# An antibody Fv against the bacterial UPF0235 protein ENN77_00030

The target is ENN77_00030, a bacterial protein of the UPF0235 family, and the sequence used here may be one domain of it. The modelled site spans several strands, one face of a helix and the adjoining loops. All structures and binding outcomes here come from computation, and none has been measured.

Target sequence: MLIEVEVRPGSSRRRVFVKDDGTYKVHLHSPPVEGRANAELLQALAKYFNCAKSQIVIKRGQKSRQKQILIED

Starting Fv: VH: EVQLVESGGGLVQPGGSLRLSCAASGFTISDFYMHWVRQAPGKGLEWVAYINASKGTTYYADSVKGRFTISADTSKNTAYLQMNSLRAEDTAVYYCARMPKEVDLDSGVPLGYDYWGQGTLVTVSS VL: DIQMTQSPSSLSASVGDRVTITCRASQSIFNFLAWYQQKPGKAPKLLIYSARYLQSGVPSRFSGSRSGTDFTLTISSLQPEDFATYYCQQTLRPPYTFGQGTKVEIK

Co-folded model of the target and the binder:
Amino acid sequence: MLIEVEVRPGSSRRRVFVKDDGTYKVHLHSPPVEGRANAELLQALAKYFNCAKSQIVIKRGQKSRQKQILIED
Amino acid sequence: EVQLVESGGGLVQPGGSLRLSCAASGFTISDFYMHWVRQAPGKGLEWVAYINASKGTTYYADSVKGRFTISADTSKNTAYLQMNSLRAEDTAVYYCARMPKEVDLDSGVPLGYDYWGQGTLVTVSS
Amino acid sequence: DIQMTQSPSSLSASVGDRVTITCRASQSIFNFLAWYQQKPGKAPKLLIYSARYLQSGVPSRFSGSRSGTDFTLTISSLQPEDFATYYCQQTLRPPYTFGQGTKVEIK
């Protein structure tokens, strides 16, 4: 499944919700530092989808708050 | 205490209209998707529609699209289902239910209808 | 749309029996499946969310599991109060379709 993700770093709570256009909005604790936010994003999505981190691949937007992510089931 | 109370059901002729209400208490509907689910007598559950109560975005089952309109009044903490062009196959108990908009990964918020109303019966009969 | 095929449509079992109800999705829904219990004349009650998590106040004899697109609700030791109809629902995306239901009768 290919999803569009909007990342919101620096949040007090980790939250995932699906926007009306089907985009996933993911709130992370990590500050807006690429390596740390991306690592937490994979962990958060793995928890949300109940899958392994290896099933989750950032296809586009490695350095952007807007990402295209492949989630293999 | 979270509570949902449906009202507005009744007997109506085919082609008629009814407006159902879902009054919520113990939570703010603007934080949720509000859903309608129906159950024809002796039958299973059928999903009908939802609304993003804060943004007004809606989605409908194909069986009701173009005939039913879901809406929300956040100032009254109430969702509505306007049902037009009613048919015999719309005869059912209509439940409202809530769905969280977001999953809090730290606290484990349910992805399901954790609260339902008691239902209101709509009978469409000549 | 995602179809949910639930089986069996009905069953009879004795108190203390292990009961298994299955639900199959027509395509991948990951863990986005809920189980509900409905007693006659009552609204449905959430039992299991996200395939495997018990809703607050649900007895531990209820459990949910997933294998691919196949989902299972298990009652480890059936009690008289478990007489009800059980529904699965996919919660991934609209339309949020239900299975047809399984009526559990206690002998």
């Amino acid at each position: 499944m290919l999803i569009e993700v909007e990342v919101r770093p620096g949040s007090s709570r980790r939250r995932v919700f699906v926007k009306d256009d089907g985009t996933y909005k993911v709130h992370l604790h990590s500050p807006p530092v690429e390596g740390r936010a991306n690592a937490e994003l994979l962990q958060a999505l793995a928890k949300y989808f109940n899958c392994a981190k290896s099933q989750i691949v950032i296809k586009r937007g490695q350095k952007s708050r807007q990402k295209q992510i492949l989630i293999e089931d | 205490e979270v509570q949902l109370v449906e009202s507005g059901g009744g007997l109506v002729q085919p082609g008629g209209s009814l407006r159902l209400s879902c009054a919520a208490s113990g939570f703010t509907i603007s934080d949720f998707y509000m859903h309608w689910v129906r159950q024809a007598p002796g039958k299973g559950l059928e999903w009908v529609a939802y609304i993003n109560a804060s943004k007004g975005t809606t989605y409908y089952a194909d069986s009701v699209k173009g005939r039913f309109t879901i809406s929300a009044d956040t100032s009254k903490n109430t969702a509505y289902l306007q049902m037009n062009s009613l048919r015999a196959e719309d005869t059912a108990v209509y439940y409202c239910a809530r769905m969280p908009k977001e999953v809090d990964l730290d606290s484990g918020v349910p992805l399901g209808y954790d609260y339902w109303g008691q239902g209101t019966l709509v009978t469409v009969s000549s | 749309d995602i179809q949910m095929t639930q089986s069996p449509s009905s069953l009879s079992a004795s108190v203390g029996d292990r009961v298994t109800i299955t639900c199959r999705a027509s395509q991948s829904i990951f863990n986005f499946l809920a189980w509900y219990q409905q007693k006659p004349g009552k609204a449905p009650k959430l039992l299991i969310y996200s395939a495997r998590y018990l809703q607050s106040g649900v007895p531990s004899r209820f459990s949910g599991s997933r294998s691919g697109t196949d989902f299972t609700l298990t009652i480890s030791s059936l009690q008289p109060e478990d007489f009800a109809t059980y529904y699965c629902q996919q919660t991934l995306r609209p339309p949020y379709t239900f299975g047809q239901g399984t009526k559990v009768e206690i002998k």

Numbering is sequential along each chain and follows no antibody scheme. Binder residues are marked VH or VL, and unmarked residues belong to the target.

In the starting model, CDR-H3 runs along target residues Arg13 to Phe17 and reaches the helix at Ala44, Lys47 and Tyr48. CDR-H1 and CDR-H2 make hydrogen bonds to Val18 and Asp20, respectively, while VL covers the surface around Met1, Phe49, Asn50 and Asp73. Each trial is built on, and compared with, the best design so far, called the parent sequence.

## CDR-H3 and CDR-L1 at the strands and helix

Trial 1 puts leucine in place of VH Lys101 and tyrosine in place of VH Glu102, and the pair outperforms the starting design in silico. The lysine only grazes Val16 and Phe17, and the leucine remains similarly peripheral while also brushing Val18. The tyrosine lies against Arg15 and Phe17, as the glutamate does, but gives up the salt bridge to Arg15. Nearby, VH Leu111 gains contact with Tyr48. An aromatic ring may suit the flat surfaces of arginine and phenylalanine better than a carboxylate does, although this trial cannot divide the credit. Both changes are carried forward.

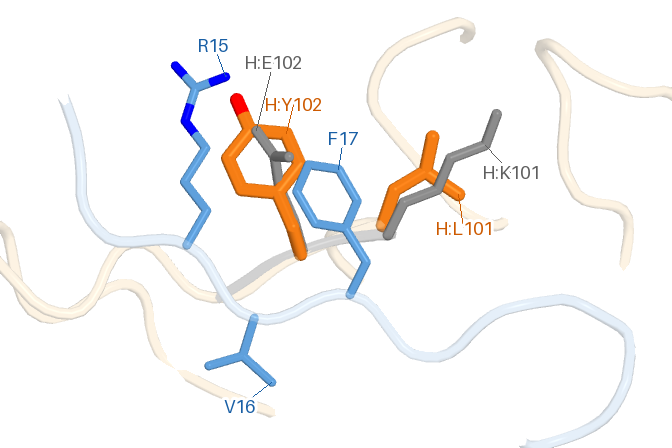
Leucine in place of VH Lys101 and tyrosine in place of VH Glu102, with old side chains gray, new ones orange, and target Arg15, Val16 and Phe17 blue. Throughout, dashed lines are the polar contacts of just the one model drawn; the discussion ignores those that don't recur across predictions.

In trial 2, proline in place of VL Phe30 is strongly disfavored by the calculation. The phenylalanine in CDR-L1 rests against Met1, Phe49, Ile71 and Asp73, whereas proline reaches only Met1 and Phe49. VL Ser28 also loses its hydrogen bond and packing with Asp73. Proline is probably too small to cover this largely nonpolar patch, and its constrained backbone may shift the loop.

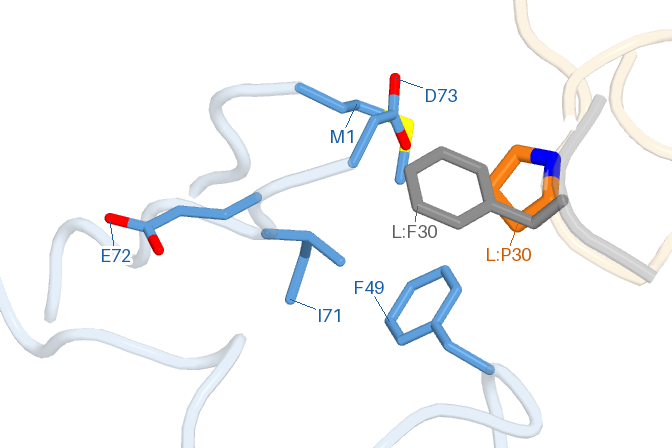
Proline in place of VL Phe30, beside target Met1, Phe49, Ile71 and Asp73.

Trial 3 combines leucine in place of VH Val103 with glycine in place of VH Asp106, and it underperforms by a wide margin in silico. The leucine keeps valine's main-chain hydrogen bond with Val16 and its contact with Tyr48. The glycine forfeits the salt bridge to Arg14 and hardly reaches that residue. Elsewhere, VH Asp104 gains a salt bridge to Arg15, and VH Leu111 leaves Tyr48. The lost charge pair, a more flexible loop or the altered side-chain shape could each be responsible.

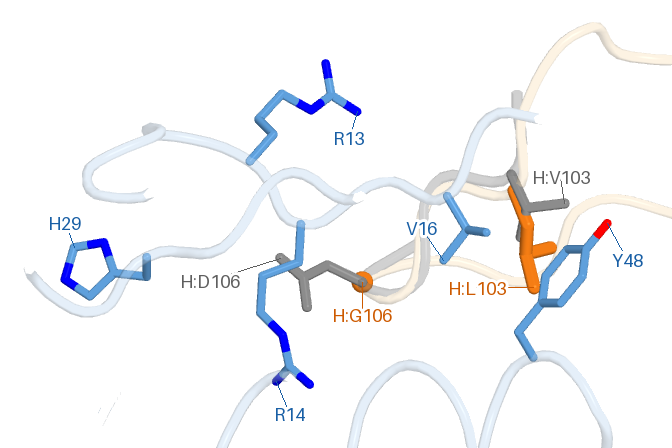
Leucine in place of VH Val103 and glycine in place of VH Asp106, with target Arg13, Arg14, Val16 and Tyr48.

Tryptophan in place of both VH Tyr102 and VL Phe32, in trial 4, is predicted to impair binding severely. The new rings keep the same partners: Arg15 and Phe17 on the VH side, Tyr48 and Phe49 on the VL side. VL Asn31 gains a hydrogen bond to the Asn50 backbone, while VH Leu111 loses contact with Tyr48. These small shifts do not explain so large a drop, though one or both sites may accommodate a bulkier ring poorly.

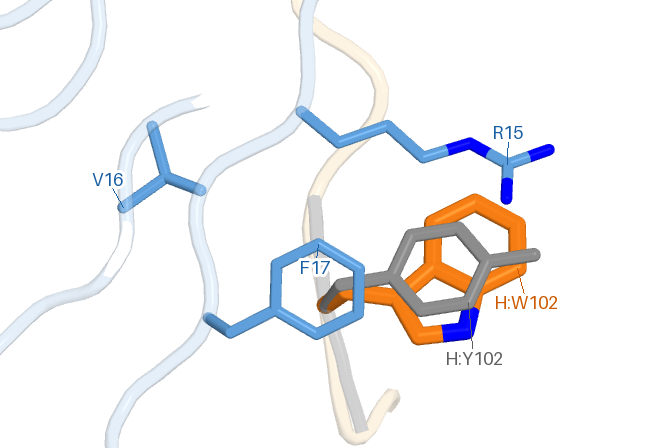
Tryptophan in place of VH Tyr102, next to target Arg15, Val16 and Phe17.

Trial 5 places aspartate at VL Phe30, and the calculation heavily disfavors it. The parent's ring contacts Met1, Phe49, Ile71 and Asp73, but the variant yields no reliable bound arrangement from which to read new contacts. A carboxylate is plausibly a poor match for a hydrophobic patch bordered by the acidic Asp73. The parent sequence remains that of trial 1.

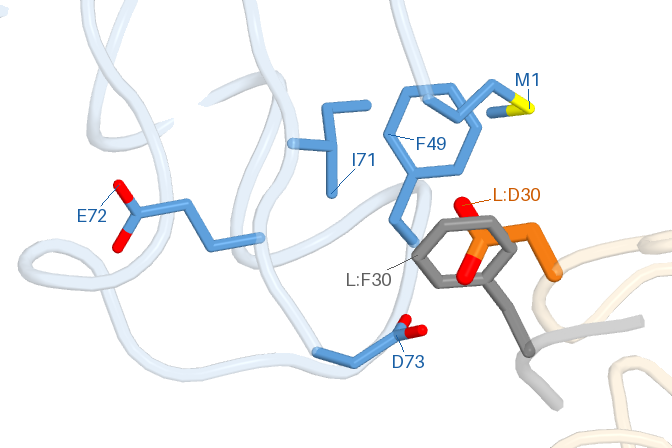
Aspartate in place of VL Phe30, with target Met1, Phe49, Ile71, Glu72 and Asp73.

## CDR-L2 and the return of the CDR-H3 loop

In trial 6, histidine in place of VL Arg52 leaves predicted binding about the same. The arginine in CDR-L2 forms a hydrogen bond with Asn50, which the shorter histidine only skims. That bond appears to contribute little, and the change is not kept.

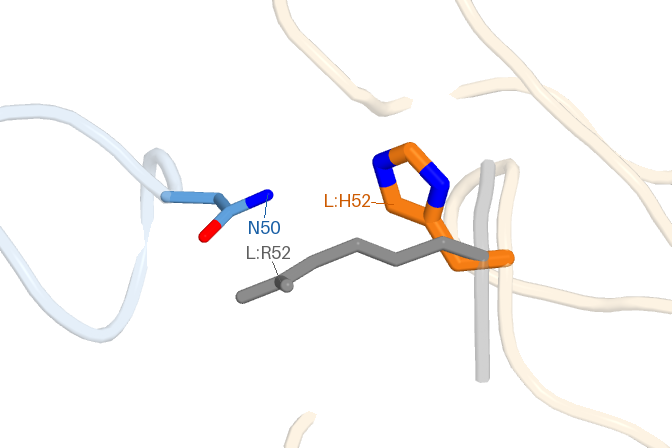
Histidine in place of VL Arg52, near target Asn50.

Valine in place of VH Pro110, in trial 7, is predicted to improve binding. Neither residue makes lasting contact with the target, so the contacts offer no explanation. Replacing proline frees the backbone and restores an amide hydrogen, which might help CDR-H3 adopt its bound shape. The valine joins the parent sequence.

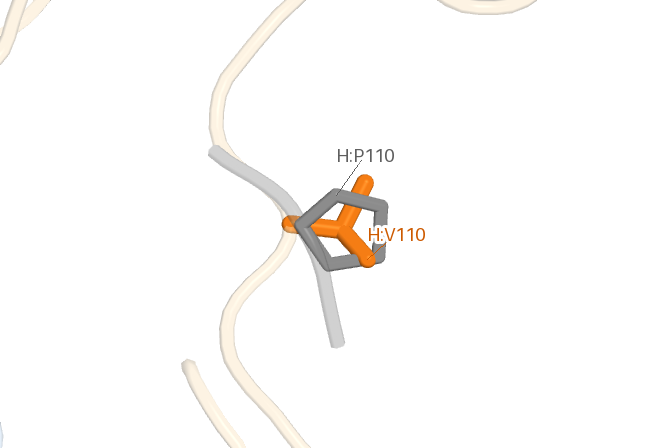
Valine in place of VH Pro110, with no target residue near enough to show.

Trial 8 puts tryptophan in place of the neighboring VH Val109 and performs much like the parent sequence in silico. Neither side chain consistently touches the target in this comparison, so the added bulk seems tolerated but unused. The valine stays.

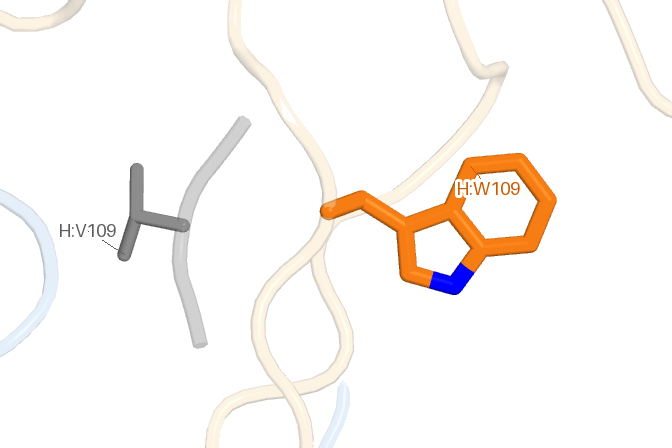
Tryptophan in place of VH Val109, with the old binder superposed on the new pose and no target residue in range.

## The CDR-H3 segment along the target strand

Trial 9 pairs glutamate in place of VH Tyr102 with threonine in place of VH Leu105, and it falls far behind the parent sequence in silico. The glutamate keeps contact with Arg15 and Phe17 and restores the Arg15 salt bridge. The parent's leucine nestles among Arg14, Val16, Ala44, Lys47 and Tyr48. Threonine preserves the main-chain hydrogen bonds and adds polar bonds to Arg14, but packs only against Lys47. New contacts also link VH Asp106 to His29, VH Val109 to Lys47 and VL Asn31 to the Asn50 backbone. Lost hydrophobic packing is a plausible cost, but it cannot be separated from removal of the tyrosine.

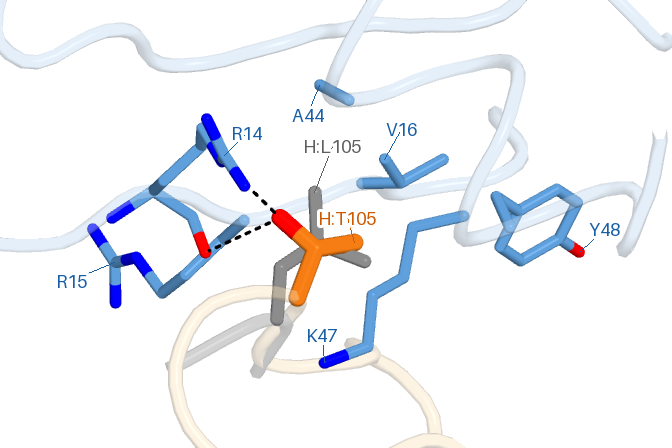
Threonine in place of VH Leu105, among target Arg14, Val16, Ala44, Lys47 and Tyr48.

In trial 10, asparagine in place of VH Val103 is sharply disfavored by the calculation. The main-chain bond to Val16 and the contact with Tyr48 both persist, and VL Asn31 gains a bond to the Asn50 backbone. However, VH Leu105 no longer rests on Tyr48. Valine is beta-branched and favors an extended backbone, so it may hold this segment in shape against the target strand. Both asparagine and the leucine of trial 3 lack that branching.

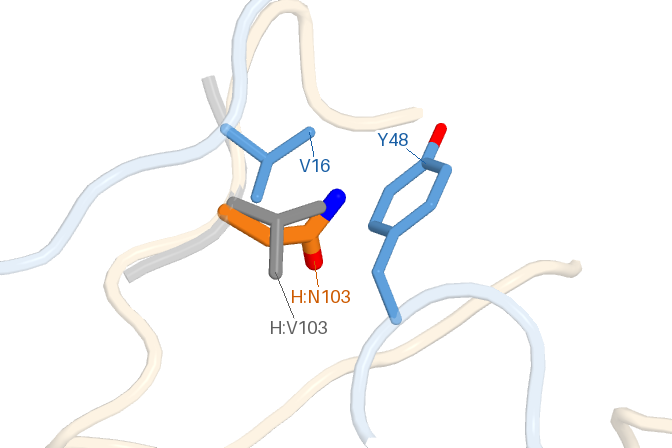
Asparagine in place of VH Val103, beside target Val16 and Tyr48.

## The target's termini and the surface around Phe17 and Asp20

Trial 11 introduces phenylalanine in place of VL Leu92 and asparagine in place of VL Arg93, with little effect on predicted binding. The leucine in CDR-L3 lightly brushes Met1, Tyr24 and Phe49, whereas the phenylalanine settles against Met1. Neither arginine nor asparagine engages the target steadily. The closer contact brings no evident net benefit, and the parent sequence stands.

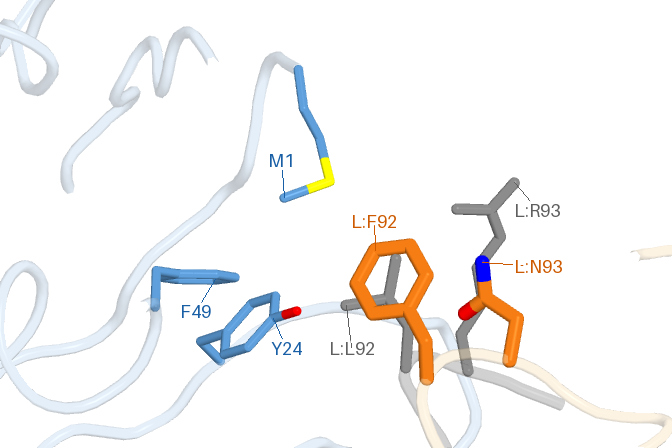
Phenylalanine in place of VL Leu92 and asparagine in place of VL Arg93, with target Met1, Tyr24 and Phe49.

With leucine in place of VH Tyr50 and histidine in place of VL Ser28, trial 12 underperforms in silico. In the parent model, the CDR-H2 tyrosine forms a hydrogen bond with Asp20, which the leucine side chain cannot replace. The histidine retains serine's hydrogen bond and packing with Asp73, but VL Phe30 loses its contact there. Either disturbance could account for the decline.

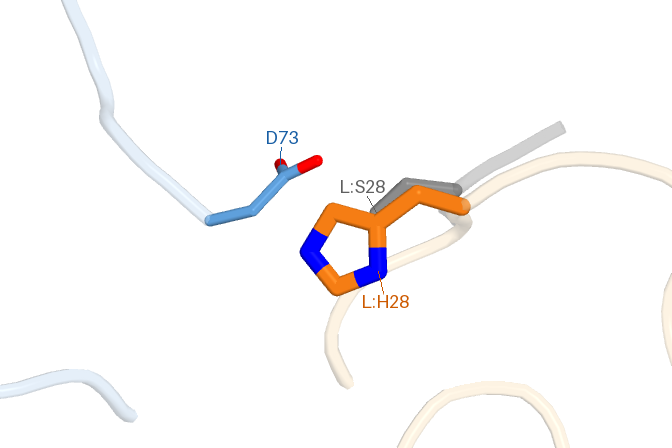
Histidine in place of VL Ser28, next to target Asp73.

Trial 13 puts glutamate in place of VH Tyr102 on its own, and this is predicted to impair binding greatly. Both side chains lie against Arg15 and Phe17, and glutamate adds a salt bridge to Arg15. The ring's broad surface thus appears more valuable than the charge pair, perhaps because a carboxylate is costly to strip of water beside Phe17. This result supports a role for the tyrosine in trial 1. It also means that trial 9 cannot establish the cost of replacing VH Leu105.

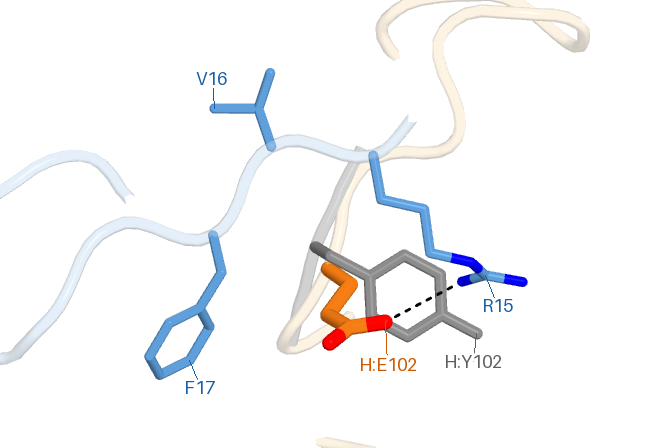
Glutamate in place of VH Tyr102, with target Arg15, Val16 and Phe17.

In trial 14, phenylalanine in place of VH Tyr102 together with histidine in place of VL Leu92 is neither favored nor disfavored by the calculation. Phenylalanine preserves the contacts with Arg15 and Phe17, and histidine sits against Met1, which the leucine only grazes. Unless the changes offset each other, the tyrosine hydroxyl seems dispensable. Neither change is adopted.

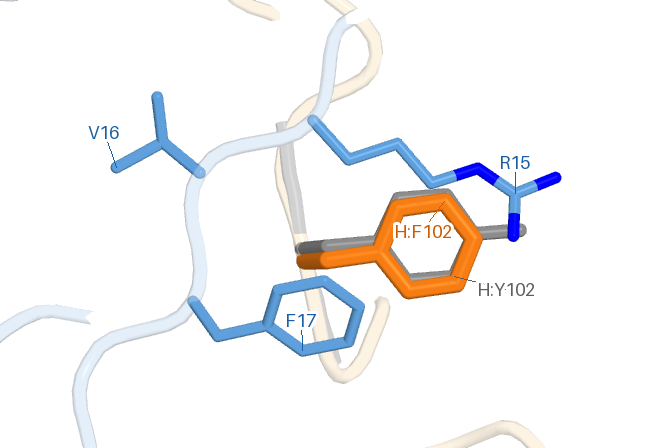
Phenylalanine in place of VH Tyr102, alongside target Arg15, Val16 and Phe17.

## The CDR3 bases and the CDR-L1 edge

Trial 15, with glycine in place of VH Met99, is favored by the calculation. This position at the base of CDR-H3 has no persistent target contact before or after, but VL Leu92 now rests against Met1. Removing the side chain may let the neighboring loops settle differently, although the contacts do not establish a cause. The glycine is carried forward.

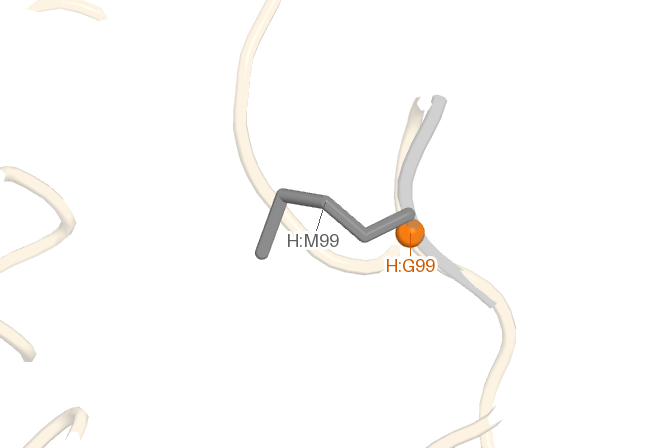
Glycine in place of VH Met99, with no target residue close enough to draw.

Valine in place of VL Thr91, in trial 16, roughly matches the parent sequence in silico. Neither residue holds a target contact from this CDR-L3 position. A close approach between the positive charges of VH Lys55 and target Lys25 disappears without evident benefit, and the threonine is retained.

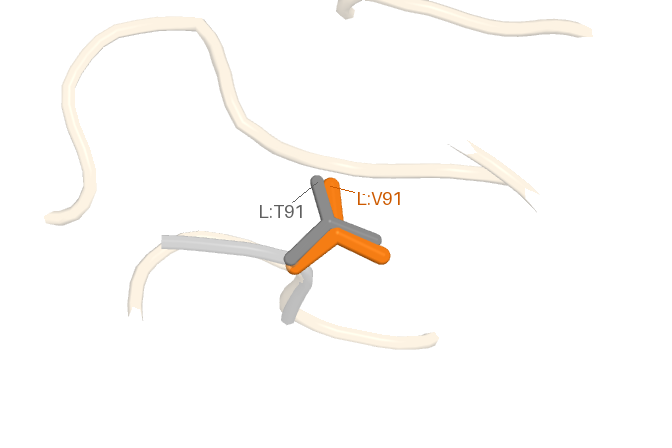
Valine in place of VL Thr91, with no target residue within drawing range.

In trial 17, arginine in place of VL Ser28 is predicted to impair binding. Despite its complementary charge, the arginine merely lies against Asp73, forming no salt bridge and losing serine's hydrogen bond. VH Asp104 gains a salt bridge to Arg15, and VH Asp106 gains packing and a hydrogen bond with Arg14, but VH Val109 leaves Tyr48 and VL Leu92 leaves Met1. The short serine may simply fit this edge better.

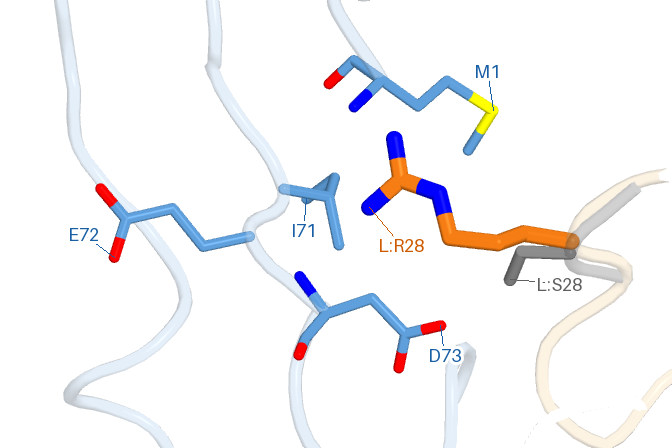
Arginine in place of VL Ser28, with target Met1, Ile71, Glu72 and Asp73.

## The interface as a whole

The best design is that of trial 15, which far outperforms the starting Fv in silico. Its changes all lie in CDR-H3: glycine in place of VH Met99, leucine in place of VH Lys101, tyrosine in place of VH Glu102 and valine in place of VH Pro110. Its interface is predicted with confidence.

Final Fv: VH: EVQLVESGGGLVQPGGSLRLSCAASGFTISDFYMHWVRQAPGKGLEWVAYINASKGTTYYADSVKGRFTISADTSKNTAYLQMNSLRAEDTAVYYCARGPLYVDLDSGVVLGYDYWGQGTLVTVSS VL: DIQMTQSPSSLSASVGDRVTITCRASQSIFNFLAWYQQKPGKAPKLLIYSARYLQSGVPSRFSGSRSGTDFTLTISSLQPEDFATYYCQQTLRPPYTFGQGTKVEIK

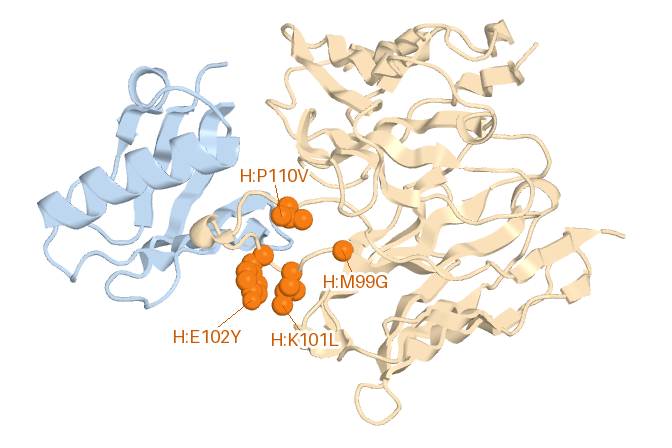
The final complex, with the target pale blue, the Fv pale orange and the side chains that differ from the start as orange spheres.

The predictions favor a CDR-H3 that pairs its backbone with Arg14 and Val16. It should present tyrosine, or probably phenylalanine, at VH 102 against Arg15 and Phe17, and valine at VH 103 against Tyr48. In the favored model, VH Leu105 fills the space between strand and helix, and VH Asp104 and VH Asp106 pair with Arg13 and Arg14, although no trial isolates these residues. Away from direct contact, glycine at VH 99 and valine at VH 110 are preferred, possibly for their effect on loop shape.

On the VL side, the calculation favors a hydrophobic ring at VL 30 over Met1, Phe49 and Ile71, and a small hydrogen-bonding residue at VL 28 beside Asp73. VL Phe32 covers Tyr48 and Phe49, while VL 52 and VL 91 to 93 tolerate the changes tried.

The predictions argue against proline or aspartate at VL 30, arginine at VL 28, glutamate at VH 102, asparagine at VH 103, and tryptophan at VH 102 and VL 32 together. On this surface, they favor well-fitted aromatic and aliphatic side chains over added charge complementarity.